The target is a GrdX family protein from Catonella.

Target sequence: MKKKEVLIVTNNPLVKEKIGDSYNIDFIDGGIQDVMEKLRDMIHKGSKLLTHPLSGSVKPGQTPYKSVMIHVVEGNVDADSLLMIEDAIDNCKKFVKRVDEFREGTDEDKRFIDFTLISSGIESFEALK

Starting binder sequence: MDEEELEGLSREELLELLVQIAKEMGREFIPGNGPAAEELAELYDVVEDAYYRRVKKEKEAQQ

Structure prediction before any mutation:
Amino acid sequence: MKKKEVLIVTNNPLVKEKIGDSYNIDFIDGGIQDVMEKLRDMIHKGSKLLTHPLSGSVKPGQTPYKSVMIHVVEGNVDADSLLMIEDAIDNCKKFVKRVDEFREGTDEDKRFIDFTLISSGIESFEALK
Amino acid sequence: MDEEELEGLSREELLELLVQIAKEMGREFIPGNGPAAEELAELYDVVEDAYYRRVKKEKEAQQ
């Protein structure tokens, strides 16, 4: 799998800033739902997830940022990718935490945590090559 | 780590714990993801709740 076939779909500006010179970035000016829906559209065209859209079991309602690595290919729908992205979208709609006001002022921390998550996934991807 | 140990930590210390957990969670690369991720996610949630409690406490102290 060539690096040029990899796309990082993200709404996190720190990821675009730090990783954009190394990987193709599709920056989504929106929320986590917008990122997930873009990934679902690509999966329906045959693209395959390289990192988990929920970061394993982390619930999406606890952060405003999401970054996901995807292999851009055409072909049949990858069943595993479709199941993962539909579950991620379903979780985004179902899990709402009441934490709105005390989360004010945490944006930089959440950007850095999301950047850490995707950077570790990139390291794992590069180790497989 | 129990709740008493978490309540003794600063916002910065709690953030560093979250970063360490995030590094481990991010190493799980598809298709190699396994059930160990569930334990990390539960730990992350516990630490994150303490982080938000500290953020709230700091905001109240500014008033």

All structures and outcomes described here were predicted by computation, and none was measured in an assay.

The first mutant, G26I with R27Q in the binder's second helix, scored below the starting design, which remained the reference. G26 had made a backbone hydrogen bond with target G121, and R27 one with target S124. In the shifted pose, isoleucine lay against target S55 and L117, while glutamine found no lasting partner. Glycine lets backbones approach closely, which a branched side chain may have prevented.

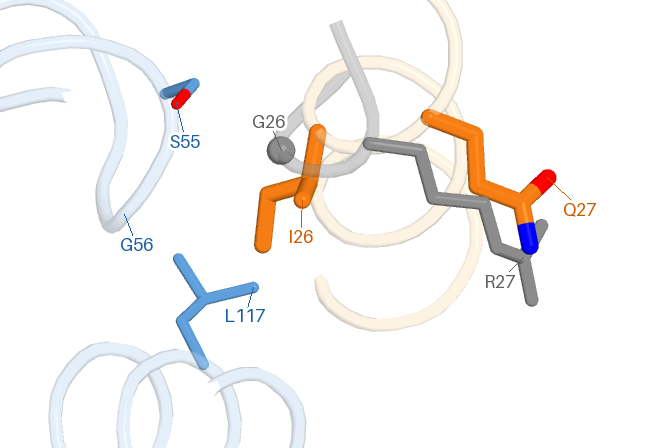
G26I and R27Q near target S55, G56 and L117, with old side chains gray, new ones orange and target residues blue. Here and below, any dashes link polar atoms that lie close in one sampled model; the description keeps to bonds found in a majority of the models.

L15V in helix 2, paired with I30A in the following loop, was computed to be unfavorable. The shorter valine still reached target D109 but no longer I113. Alanine gave up isoleucine's packing against target L50, T51, H52 and M84, and the neighboring binder F29 also lost contacts. Less buried nonpolar surface was a plausible cause.

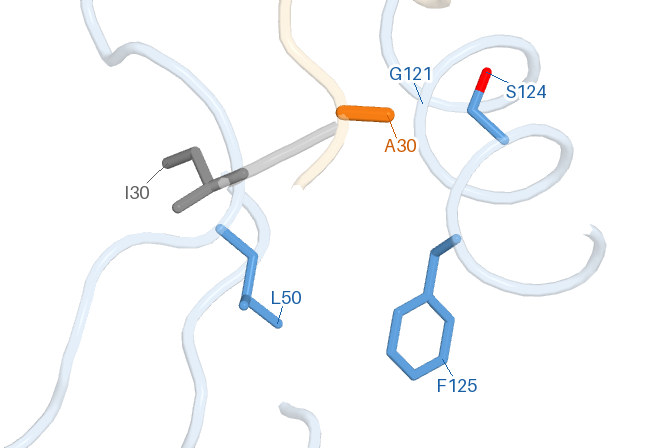
I30A with target L50, G121, S124 and F125.

For R11I in helix 2 and E38L in helix 3, the predicted effect was strongly negative. R11 had formed a salt bridge with target D109 and a hydrogen bond to the backbone of target G105; an isoleucine side chain can do neither. Binder position 38 had no stable contact before or after, making the arginine's loss the likelier explanation.

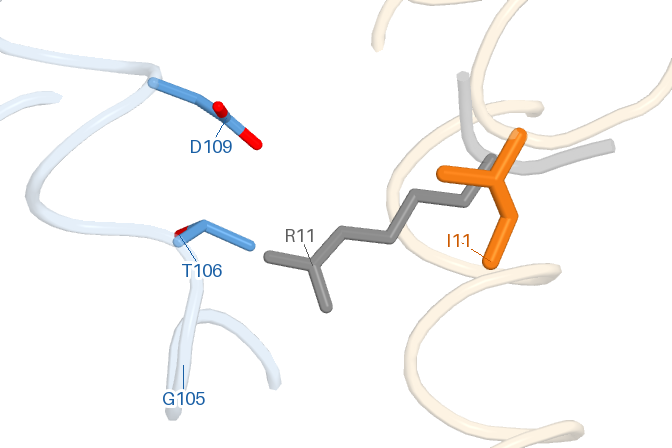
R11I with target G105, T106 and D109.

A mutant combining A22M and M25Q in helix 2 with D45V and E48Q in helix 3 underperformed in silico. M22 reached target G56, V58 and I113 but left T116, and Q25 lost methionine's packing on target L117. Q48 traded a salt bridge with target K110 for neutral hydrogen bonds, while V45 lost a faint contact with target Q62. The cost could not be assigned to any one substitution.

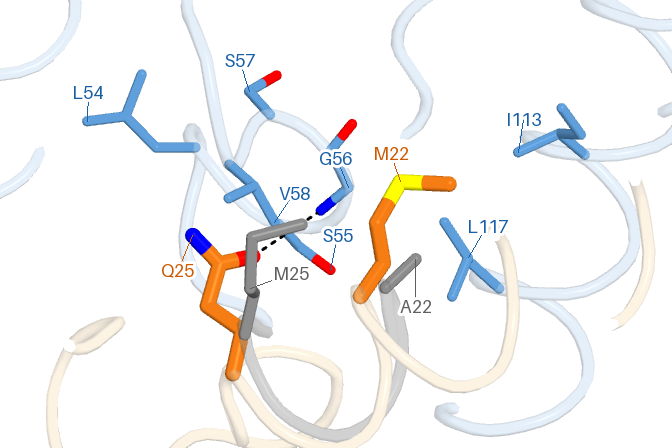
A22M and M25Q near target residues L54 to V58, I113 and L117.

F29S at the end of helix 2, together with Y44F in helix 3, scored above the reference and replaced it. Serine gave up the ring's packing against target L50, M69, S124, F125 and L128, but its backbone hydrogen-bonded with that of target H52, and binder P31 settled against target L50 and T51. F44 met target I113 as tyrosine had. Removing the bulky F29 may have let the loop seat better.

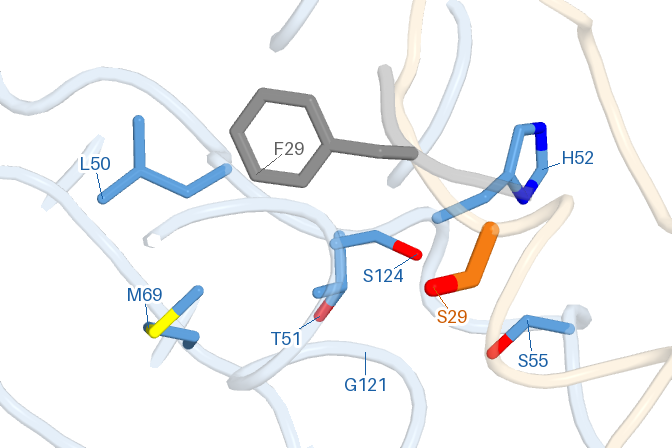
F29S with target L50, T51, H52, S55, M69, G121 and S124.

A22F in helix 2 with Y52E in helix 3 fell far below this reference in silico. The mutant could not be placed reliably on the target, so its contacts were unknown. Y52 had lain against target F102, T106 and K110 and hydrogen-bonded to Q62 and K110. Glutamate lacks that broad aromatic face, and phenylalanine may have been too large for alanine's place.

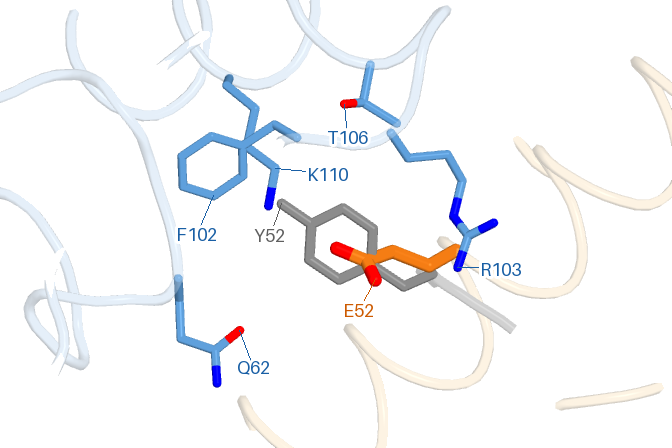
Y52E with target Q62, F102, R103, T106 and K110.

The predicted effect of R11Q, A22Q and S29N in helix 2, plus D49Y in helix 3, was sharply negative. Q22 hydrogen-bonded to the backbone of target I113, N29 bonded to target H52 and S55, and Y49 reached target F102. Yet neutral Q11 lost arginine's links to target G105 and D109, which the new contacts apparently could not repay.

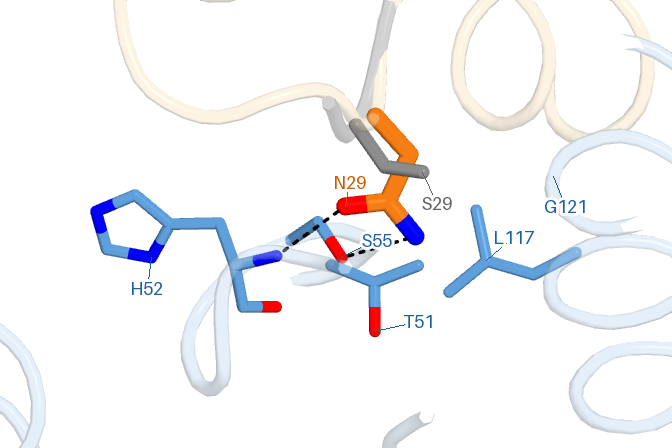
S29N with target T51, H52, S55, L117 and G121.

P31E in the loop and K59P in helix 3 were computed to be unfavorable together. Proline's nonpolar ring had rested on target L50, T51 and M84, whereas charged E31 only grazed target L128, and the backbone bond between binder S29 and target H52 disappeared. Binder P59 lost lysine's contacts with target E104, and proline also tends to disrupt helices.

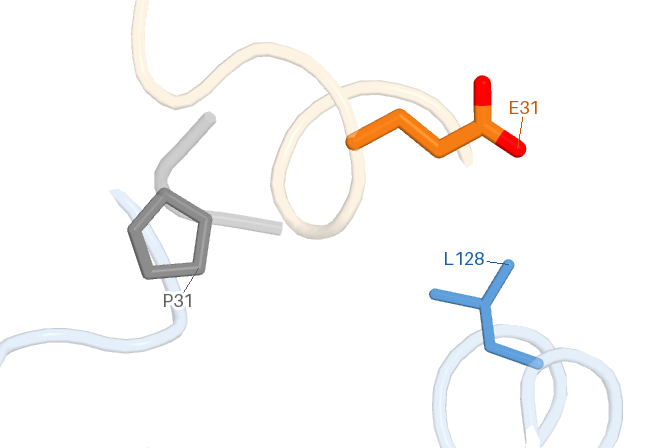
P31E with target L128.

A22V in helix 2 with Y51M in helix 3 underperformed badly in silico. Valine packed more fully than alanine on target T116 and L117. Methionine, however, lost tyrosine's packing on target T106 and its hydrogen bond to D109, and binder R11 let go of target G105. This suggested that the tyrosine helped position the arginine.

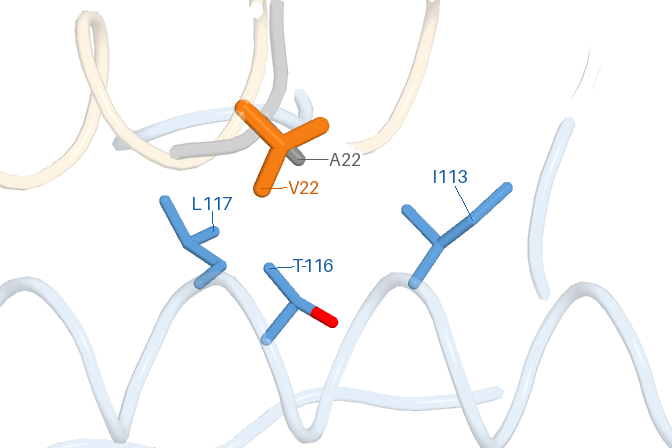
A22V with target I113, T116 and L117.

K23Y in helix 2 and A41V in helix 3 scored about level with the reference and were not carried forward. Tyrosine kept lysine's contacts with target T116 and S120 and added a hydrogen bond to target E123. Valine touched target S57 instead of V58. There seemed to be room for both, but extra contact brought no net predicted gain.

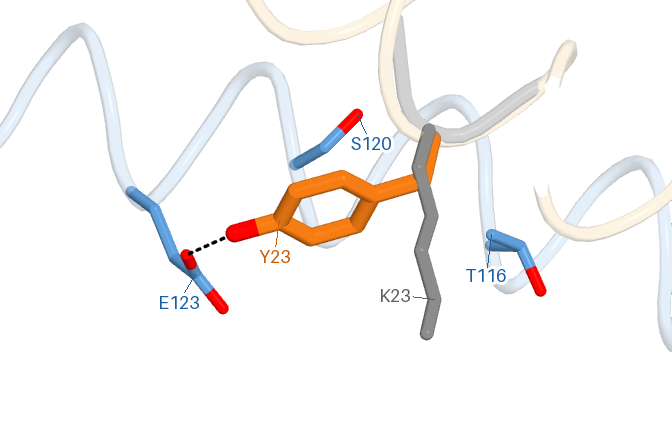
K23Y with target T116, S120 and E123.

The helix 3 pair P35E and Y51L was computed to be highly unfavorable. E35 lost proline's packing on target H52, and L51 held neither target T106 nor D109. Binder R11 again lost its bond to target G105, supporting the inference that this patch suited a ring with a hydroxyl better than a purely nonpolar side chain.

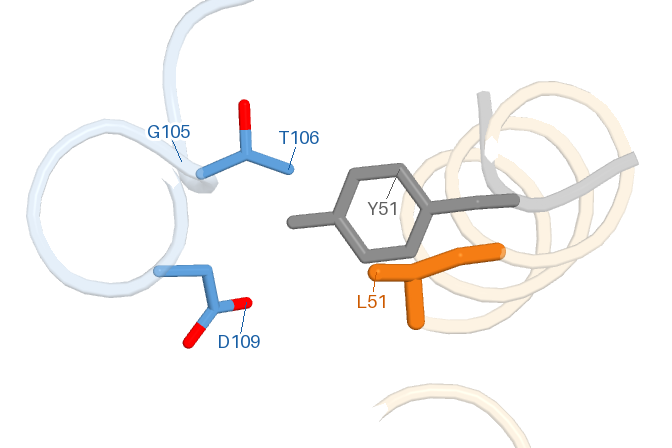
Y51L with target G105, T106 and D109.

I30A in the loop with A37L in helix 3 outperformed the reference in silico and took its place. Alanine surrendered packing on target S124 and F125, but leucine reached target H52 from a previously idle position, and binder A22 and M25 closed onto target L117. I30A had earlier accompanied a loss, so its effect may have depended on context, or the leucine may have supplied the gain.

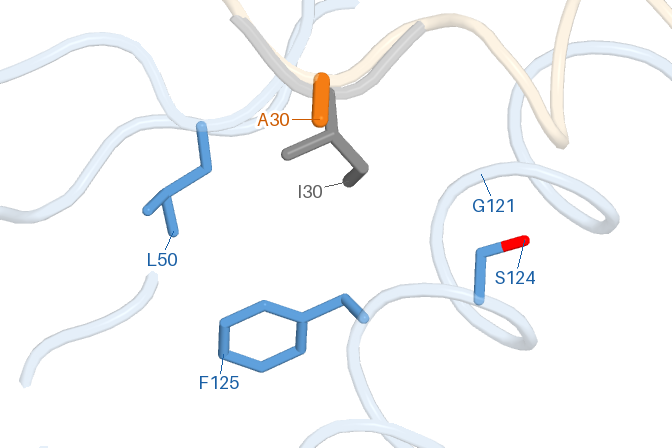
I30A with target L50, G121, S124 and F125.

K23D and G26T in helix 2, with G34Q and D49Q in helix 3, scored far below the reference. D23 hydrogen-bonded to target S120 but lacked lysine's packing on T116. Q49 lost a salt bridge with target R98, and position 34 stayed out of contact. The pose moved and T26 sat near target S55 and G56, again hinting that only glycine fitted beside target G121.

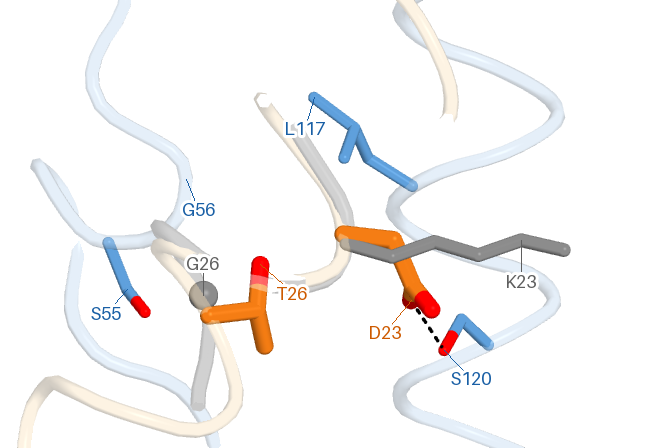
G26T and K23D with target S55, G56, L117 and S120.

For G26T with the helix 3 substitution E48L, the predicted effect was large and negative. Leucine still touched target Q62 but could not pair with the charge of target K110. The pose moved once more, T26 lay away from target G121, and binder A22 and M25 lost their respective holds on target T116 and L117. Either substitution could have been costly.

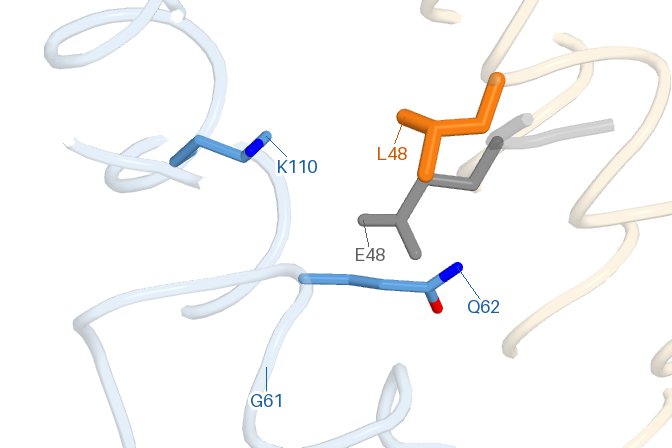
E48L with target G61, Q62 and K110.

D45S, E48D, K56E and E58D, all in helix 3, were computed to be favorable, and this mutant became the reference. D48 preserved glutamate's salt bridge with target K110 and its packing on Q62. S45 only brushed the target, and binder positions 56 and 58 remained without stable partners. The contacts did not explain the improvement.

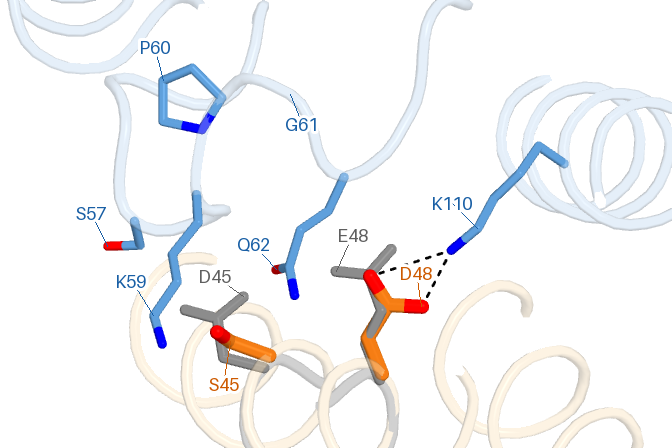
E48D and D45S with target S57, residues K59 to Q62, and K110.

A22N and K23N in helix 2 underperformed by a wide margin in silico. N22 made hydrogen bonds to target I113 and T116, but N23 lost lysine's packing on T116, and binder R27 lost its backbone bond to target S120. Burying an amide costs it its water, a price that the new bonds may not have covered beside nonpolar target L117.

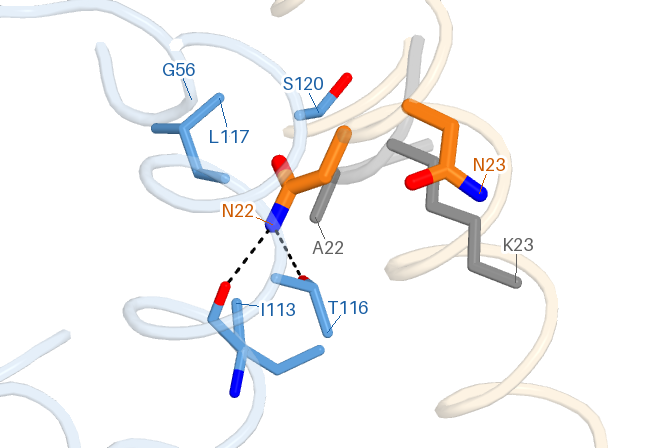
A22N and K23N with target G56, I113, T116, L117 and S120.

The mutant carrying G26H and S29Q in helix 2 scored far below the reference. Histidine, like glycine, only skimmed target S120, G121 and S124, but the pose changed. Q29 contacted target S55 and G56 in place of serine's backbone bond with target H52. Two larger side chains probably pushed this end of the helix out of position.

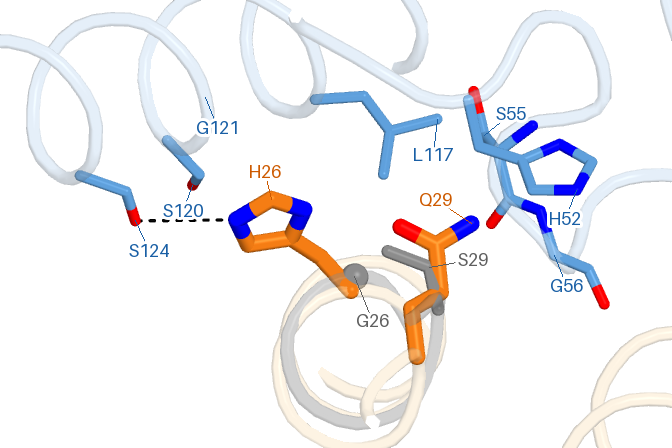
S29Q and G26H with target H52, S55, G56, L117, S120, G121 and S124.

G26A in helix 2 with E42K in helix 3 had a strongly negative predicted effect. Alanine pressed on target S120, while binder K23 and R27 lost their backbone bonds to that serine and binder M25 left target L117. Position 42 had no stable contact in either form. Even one methyl group seemed too much at position 26, although the charge reversal could have contributed.

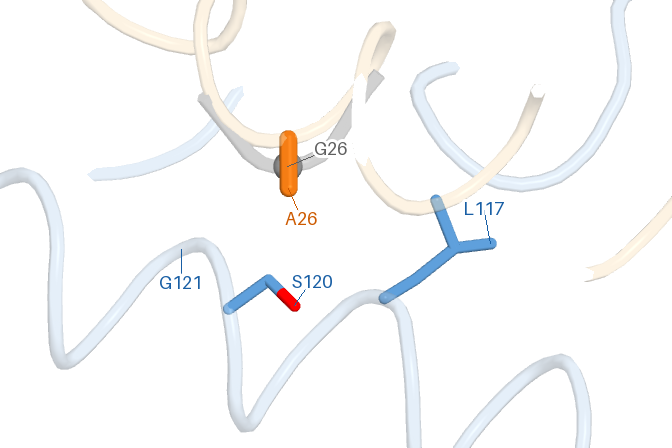
G26A with target L117, S120 and G121.

A22H in helix 2 and E56D in helix 3 were computed to be very unfavorable. Histidine reached target G56 and I113 but left T116, and binder K23 and M25 lost packing on target T116 and L117, respectively. D56 gained a salt bridge with target R103, apparently too little to offset crowding by the ring.

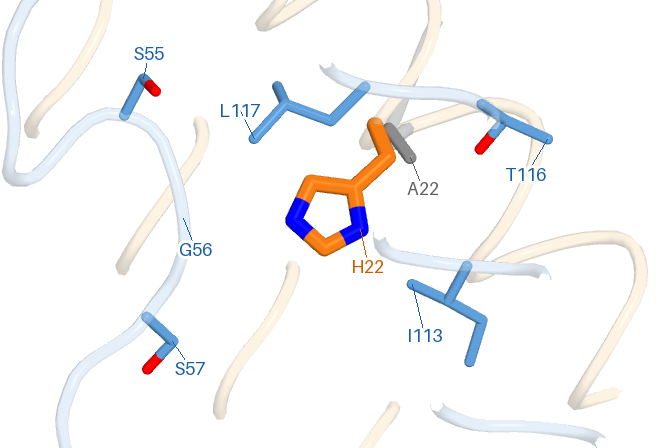
A22H with target S55, G56, S57, I113, T116 and L117.

The best design overall carried F29S, I30A, A37L, Y44F, D45S, E48D, K56E and E58D. It scored far above the starting design, with a confidently predicted interface.

Final binder sequence: MDEEELEGLSREELLELLVQIAKEMGRESAPGNGPALEELAELFSVVDDAYYRRVEKDKEAQQ

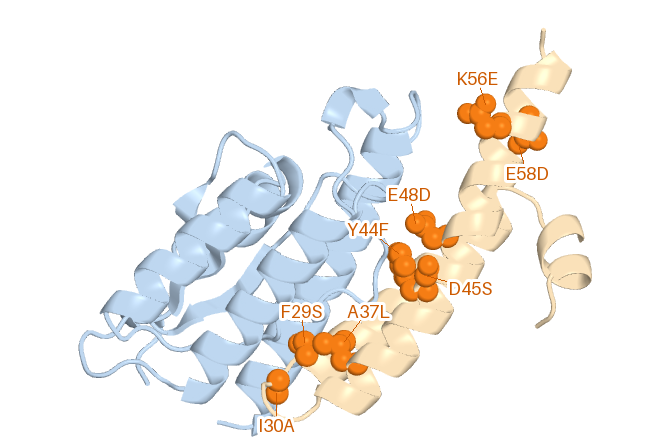
The final complex, with the target pale blue, the binder pale orange and side chains that differ from the start as orange spheres.

Because substitutions always came in groups, the lessons for single positions were inferences. The predictions favored a close fit of helix 2 against target I113 to G121, with alanine at binder position 22 and glycine at 26; every mutant that enlarged either scored lower. Nonpolar binder L15, L18 and F44 covered target I113, V19 met target F112, and M25 met target L117, while position 23 accepted lysine or tyrosine against target T116. Around target L50 to L54, the favored binder arrangement was a small serine at 29, proline at 31 and leucine at 37.

At the polar end of the site, the predictions favored binder R11 and Y51 on target D109, an acidic residue at binder 48 for target K110, and binder Y52 against target F102 and K110. They argued against removing those charges and rings, and against adding bulk or buried polar groups where the helices met closely, even when doing so created new contacts.